Substitutions in a minibinder designed against a DinB-like domain-containing protein

The target was a DinB-like domain-containing protein, modelled with this sequence: MKRSELTDADCPQFYRGYLDTLPGDADLLEMLERQHRNFPEFILSIPDNLMGHRYADGKWSVAECLGHVYDAERVFQYRAVCFGRKDATPLPGFDQDTWISGNPSREWSRERHIEEYQAVRKSTLSLFRDFSREDLAYLGTASGKTISLGAIGFIICGHQRHHRNIIRSRYLGE

The starting minibinder had this sequence: MKYYEFEADRELLEDILSRADSVEIEQLSPNTFAIYVRRRRYGDRYYILIITPRGITLILFEDGGFRFRR

Predicted starting complex, target first:
């Protein structure tokens, strides 16, 4: 499935910024796999003394941004399981500030961040490998919005790239 | 000096090169090349990409790899 195959019916406006980080010809499984392989280098490219850095008052630290990426991917995995089983139960949102407050990722080494990321993405890959084209077209309800299972997969990829881009530009001055 | 070693693919190679401040290429043997990459933002970082017929190995150095330019 290519990113360009998604329409306005597949994804609410709230998530379109994440999809915009991805090339139109991006294939879902290929992108998930490449990110699994390549994101560890990104984490290690962050100087260790900048993991606790905040570029302004009230902003997350670098480590907190990464912890949010792992947390969000787990939420997206759960939504993907429900949609893959055609469970029509409306699924809740989550309070990302409350979750960051309780997330120990601020205290982790870069190596521990890599370990957490790799565990989460390996689970995502295992889940998405078995979805058919018909499965990926399924529309469910999450956080009060209609979204397809295929769009969830691309949002996982785009959400990670969005935060990588933010860390590079706002925190690392790139 | 700390370093990290990865198996790299074309996408990672292109990302590292696109953000490089300097690039040096050395042919180590008929079928093996080393690419030395330096980035200077928020401290010096050095990468060595070893390219063989089998693939690409990436080595990332935590502190400056100045000796690699000698």
């Amino acid at each position: 499935m290519k990113r360009s195959e998604l329409t306005d019916a597949d994804c609410p406006q709230f998530y379109r910024g994440y999809l915009d980080t991805l090339p139109g010809d991006a294939d879902l499984l290929e992108m998930l796999e490449r990110q699994h392989r390549n994101f560890p280098e990104f984490i290690l490219s962050i100087p260790d003394n900048l993991m606790g850095h905040r570029y302004a008052d009230g902003k997350w630290s670098v480590a907190e941004c990464l912890g949010h990426v792992y947390d969000a991917e787990r939420v997206f995995q759960y939504r993907a399981v429900c949609f893959g089983r055609k469970d029509a139960t409306p699924l809740p949102g989550f309070d990302q500030d409350t979750w960051i407050s309780g997330n120990p990722s601020r205290e982790w080494s870069r190596e521990r961040h890599i370990e957490e990321y790799q565990a989460v993405r390996k689970s995502t890959l295992s889940l998405f490998r078995d979805f058919s084209r018909e499965d990926l077209a399924y529309l469910g309800t999450a956080s009060g919005k209609t979204i397809s299972l295929g769009a969830i997969g691309f949002i996982i990829c785009g959400h990670q790239r969005h935060h990588r881009n933010i860390i590079r530009s706002r925190y690392l001055g790139e | 000096m700390k370093y990290y070693e990865f198996e790299a693919d074309r996408e990672l190679l292109e990302d590292i090169l696109s953000r490089a401040d300097s690039v040096e290429i050395e042919q180590l043997s008929p079928n093996t090349f080393a690419i030395y990459v330096r980035r200077r933002r928020y401290g010096d970082r050095y990468y060595i990409l070893i390219i063989t017929p089998r693939g690409i190995t990436l080595i990332l150095f935590e502190d400056g790899g100045f000796r690699f330019r000698r």

All structures and binding outcomes described here are computed predictions, with no measurements behind them.

The first variant changed binder Arg19 to Tyr and came out behind the starting design in the prediction. In the binder's first helix, Arg19 had formed a salt bridge with target Glu174 and rested against target Arg168, despite the charge the arginines share. Tyrosine cannot form that bridge, which may explain the loss, although the variant could not be placed reliably on the target. The starting design remained the template, the best design so far and the basis for the next variant.

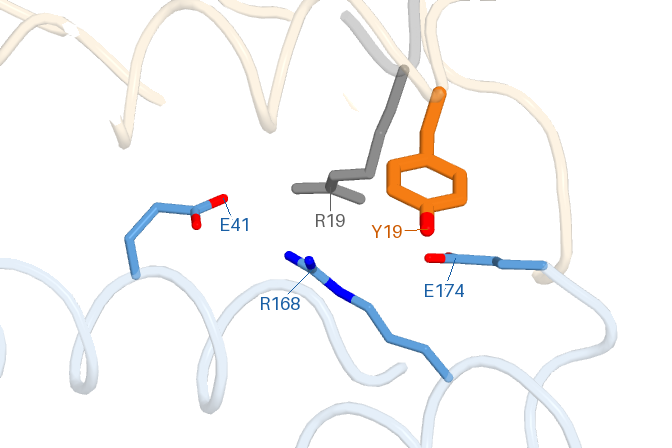
Binder Arg19 to Tyr is shown near target Glu41, Arg168 and Glu174, with the old side chain in gray, the new one in orange and target residues in blue. Each close-up shows one of several predicted models, with close polar atoms joined by dashes; a bond that most other predictions lack is treated as absent in the text.

Combining Glu11 to Leu, Arg41 to Ile and Glu62 to Ser in the binder gave a predicted loss. Helical Glu11 had paired with target Arg34 and Arg161. In the loops, Arg41 had hydrogen bonded to the backbone of target Gly173, and Glu62 had paired with target Arg110. The new contacts were uncertain, but none of the replacements carries a charge, so lost polar interactions are a plausible cause.

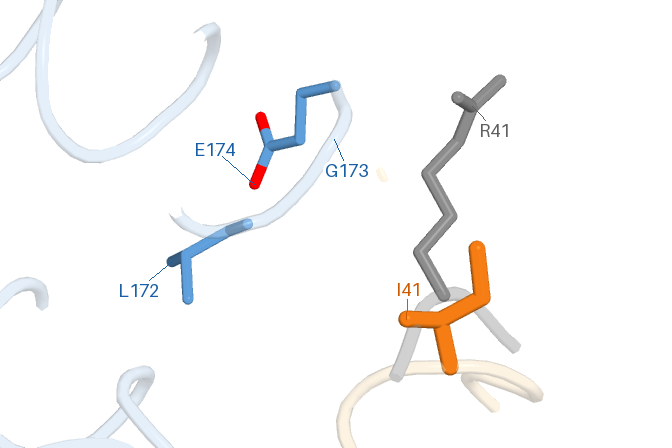
Binder Arg41 to Ile is shown with target Leu172, Gly173 and Glu174.

Binder Leu12 to Trp, made alone, also fell behind in the prediction. From the first helix, leucine had packed against target Asn38 and Glu41. No dependable binding arrangement emerged with tryptophan, whose ring system may be too bulky for that space.

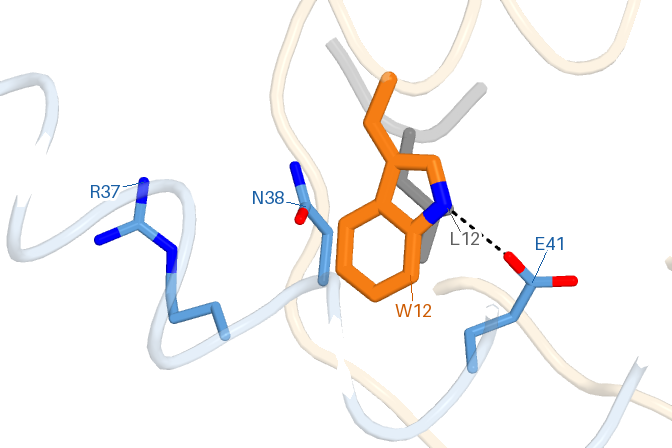
Binder Leu12 to Trp is shown with target Arg37, Asn38 and Glu41.

A variant carrying Asp9 to Tyr and Glu11 to Ala produced a predicted loss. Binder Asp9, in a loop just before the first helix, had formed a salt bridge with target Arg37, while Glu11 engaged target Arg34 and Arg161. The variant's position on the target was unresolved, but removing both carboxylates probably left this basic patch without complementary charge.

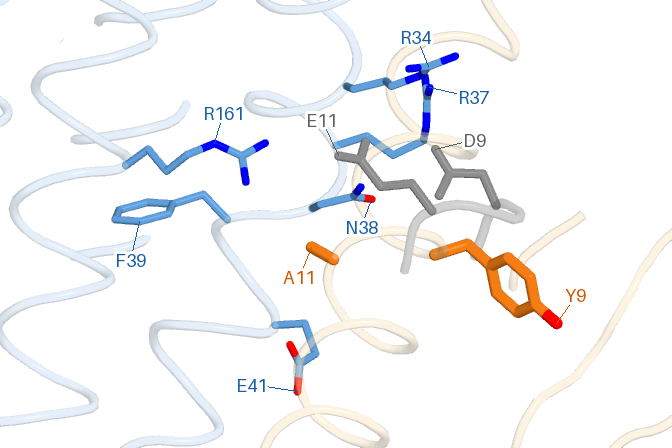
Binder Asp9 to Tyr and Glu11 to Ala are overlaid on the template's pose, near target Arg34, Arg37, Asn38 and Arg161.

With Leu12 to Glu, Tyr42 to Phe and Tyr47 to Asp, the binder came out behind in the prediction. Besides the Leu12 contacts, the template had loop residue Tyr42 against target Leu50 and Leu172, and Tyr47, in the fourth strand, both packing against and hydrogen bonding to target Glu41. Acids at positions 12 and 47 might repel that glutamate, whereas phenylalanine removes only a hydroxyl. The modelled complex was too uncertain to confirm this, and the substitutions were not tested separately.

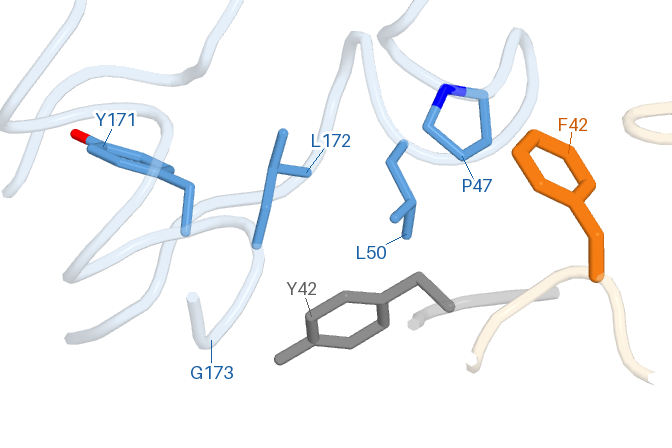
Binder Tyr42 to Phe is overlaid on the template's pose, near target Pro47, Leu50, Tyr171 and Leu172.

Binder Phe6 to Tyr together with Glu62 to Phe led to a predicted loss. Phe6, in the first strand, had lain against target Pro40, Glu41 and Leu44. An added hydroxyl may suit this partly nonpolar surface poorly, and phenylalanine at position 62 cannot keep the salt bridge to target Arg110. Either could have mattered, and the new contacts could not be assigned.

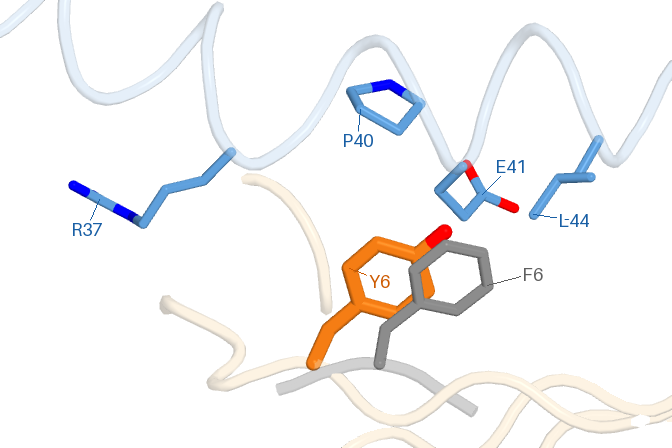
Binder Phe6 to Tyr is shown with target Arg37, Pro40, Glu41 and Leu44.

Phe6 to Tyr was next paired with Leu60 to Glu, and this variant too trailed the template in the prediction. Binder Leu60, in the fifth strand, had joined Phe6 in covering target Leu44, where burying a charge would probably be costly. No reliable placement was obtained. Because Phe6 to Tyr never appeared alone, its own effect remained unknown.

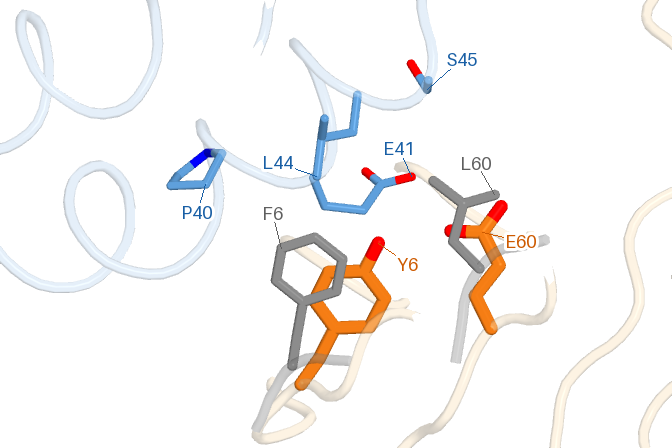
Binder Phe6 to Tyr and Leu60 to Glu are overlaid on the template's pose, near target Pro40, Glu41, Leu44 and Ser45.

Changing binder Arg39 to Ile brought a predicted gain. In the third strand, arginine had formed a salt bridge with target Glu174, which isoleucine only grazed. The contacts therefore do not explain the improvement, although a beta-branched side chain may favor the strand conformation. This variant became the template.

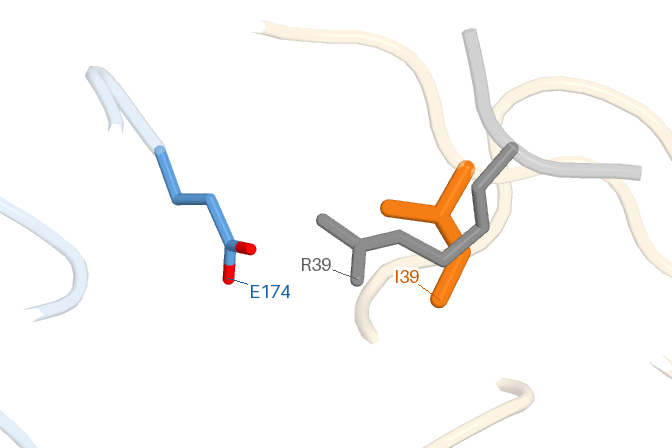
Binder Arg39 to Ile is shown with target Glu174.

The binder substitutions Ser22 to Glu, Glu26 to Lys and Ile48 to Lys together came out far ahead of that template in the prediction. Positions 22 and 26 lay in the second strand and position 48 in the fourth, and none made lasting contact with the target before or after. Elsewhere, binder Ile39 now packed against target Glu174, and binder Arg41 left target Gly173 to lie against target Ser45 and hydrogen bond to its backbone. The benefit may thus have been indirect, through a change in how the binder sat, and cannot be assigned to any one substitution. All three were carried forward.

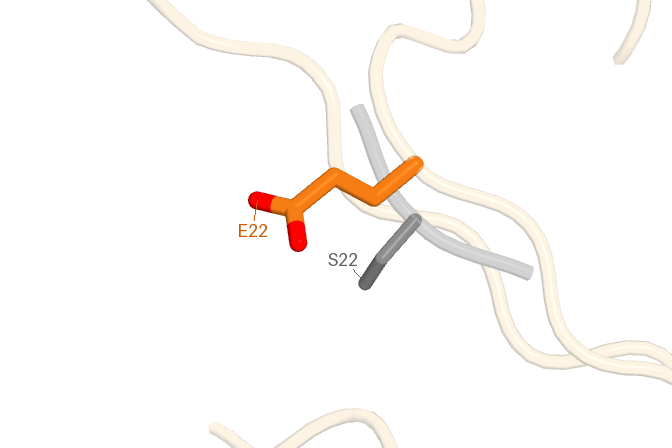
Binder Ser22 to Glu is shown, with no target residue close enough to draw.

Introducing Asp15 to Asn, Tyr42 to Trp and Glu62 to Ala into the new template caused a large predicted loss. Binder Asp15, in the first helix, had paired with target Arg164 and Arg168, though it also sat near target Glu41. Tyr42 had nestled against target Leu172 and Gly173, with a hydrogen bond between its backbone and that of Leu172. Neutralizing Asp15 and Glu62, the partner of target Arg110, would remove salt bridges, and tryptophan might crowd the loop. These remain inferences, since the variant had no well-defined bound position.

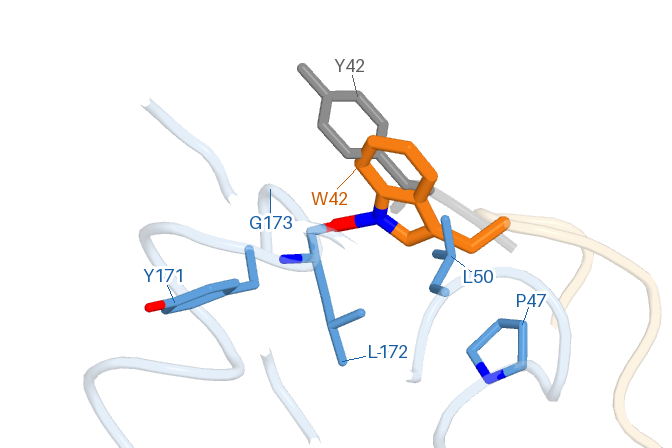
Binder Tyr42 to Trp is shown with target Pro47, Leu50, Tyr171, Leu172 and Gly173.

The variant with Leu12 to Asn, Arg19 to Asn and Leu60 to Ser finished far behind in the prediction. In the template, Leu12 had covered target Asn38 and Glu41, Leu60 had covered target Leu44 and Ser45, and Arg19 had reached target Glu174. The new contacts were unresolved, but small polar side chains would probably provide neither the leucines' packing nor the arginine's reach and charge.

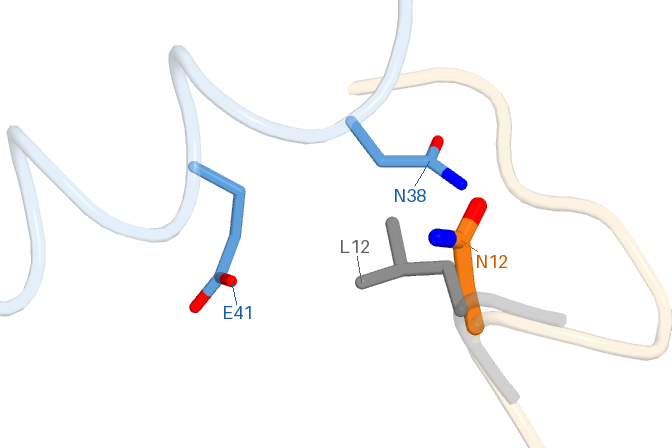
Binder Leu12 to Asn is overlaid on the template's pose, near target Asn38 and Glu41.

Binder Asp9 to Glu with Arg45 to Lys resulted in a large predicted loss, although both charges were preserved. Asp9 had paired with target Arg37 and hydrogen bonded to target Asn38. Arg45, in the fourth strand, had hydrogen bonded to the backbone of target Ser45 and lain along Ser45 and Pro47, close to the like charge of target Arg110. The variant could not be positioned with confidence. Its result suggests that side-chain length or hydrogen-bond geometry mattered in at least one of these positions.

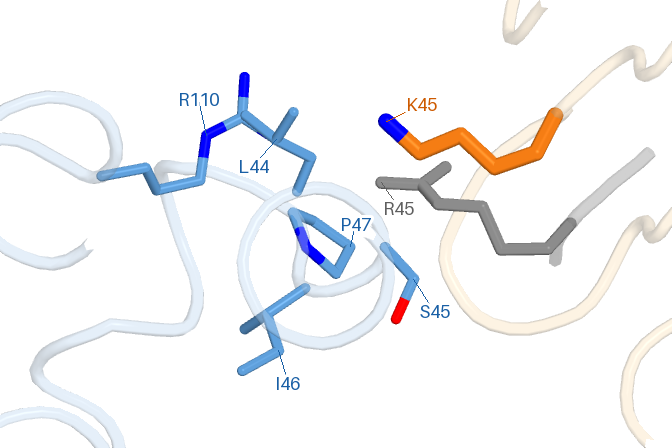
Binder Arg45 to Lys is shown with target Leu44, Ser45, Ile46, Pro47 and Arg110.

Binder Phe33 to Tyr left the prediction essentially unchanged. Neither side chain at this third-strand position engaged the target consistently, which fits a neutral result. The template kept Phe33.

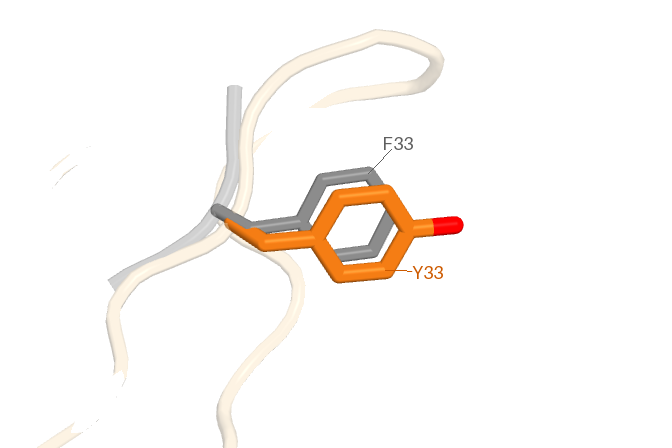
Binder Phe33 to Tyr is shown, with no target residue within drawing range.

Glu5 to Val and Pro30 to Glu together put the binder ahead in the prediction. Position 5, in the first strand, and position 30, in a loop, had no persistent target contact in either design. At the interface, binder Leu58 stopped packing against target Glu41, which does not account for the gain. Both substitutions entered the template.

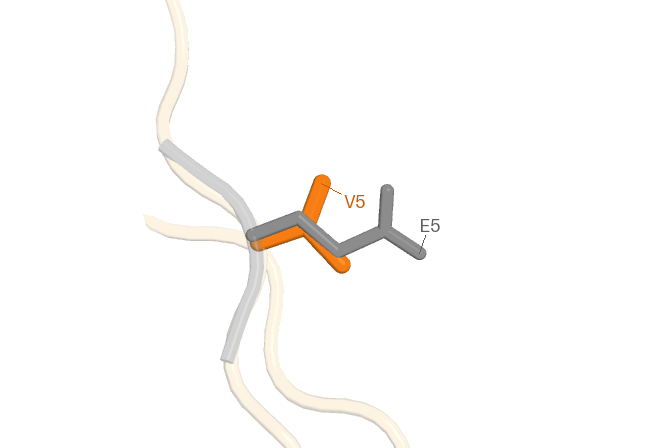
Binder Glu5 to Val is shown, with no target residue near enough to include.

Changing binder Arg40 to Trp gave a large predicted loss. This loop arginine had only brushed target Gly173 and Glu174, and tryptophan held no stable contact. However, the neighboring binder Arg41 lost its hydrogen bond to target Ser45 and its packing against target Ser45 and Leu172. Tryptophan may have disturbed the loop, at a cost that a hydrogen bond gained between binder Tyr4 and target Glu111 did not offset. The substitution was not kept.

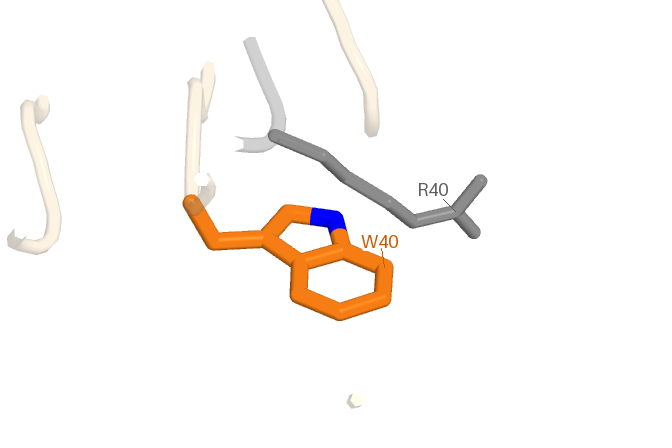
Binder Arg40 to Trp is shown, with no target residue close enough to draw.

The best design combined Glu5 to Val, Ser22 to Glu, Glu26 to Lys, Pro30 to Glu, Arg39 to Ile and Ile48 to Lys. It came out far ahead of the starting design in the prediction, with a confidently modelled interface, and had this sequence: MKYYVFEADRELLEDILSRADEVEIKQLSENTFAIYVRIRRYGDRYYKLIITPRGITLILFEDGGFRFRR

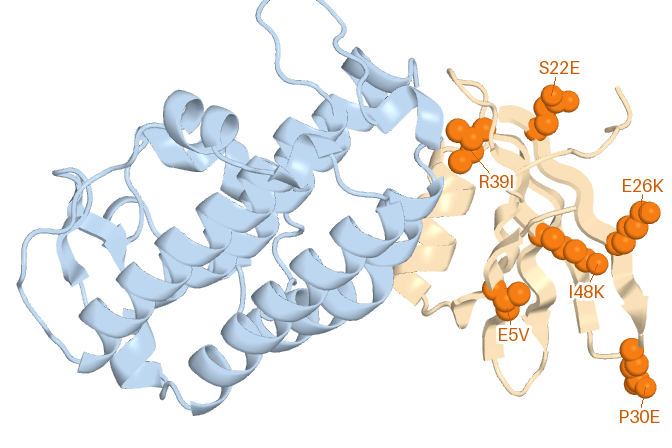
The final complex is shown with the target in pale blue, the binder in pale orange and the side chains that differ from the start as orange spheres.

Overall, the predictions favored a binder that met the target's arginines with acids: Asp9 for target Arg37, Glu11 for target Arg34 and Arg161, Asp15 for target Arg164 and Arg168, and Glu62 for target Arg110. They also favored keeping aromatic and aliphatic side chains, binder Tyr4, Phe6, Leu12, Tyr47 and Leu60, along the target helix from Asn38 to Ser45, with Tyr47 hydrogen bonding to target Glu41. Binder Arg19 and Arg41 supplied positive charge for target Glu174, binder Arg41 and Arg45 reached the backbone of target Ser45, and binder Tyr42 covered target Leu172.

The predictions disfavored tryptophan at binder position 12 or 40 and tyrosine at position 19. Variants that removed the interface acids, made the contacting leucines polar, or exchanged Asp9 and Arg45 for residues of the same charge also fell behind, although that evidence came from combined substitutions. The predicted gains came from the edge of the interface and from positions outside it, with the main contacting side chains left in place.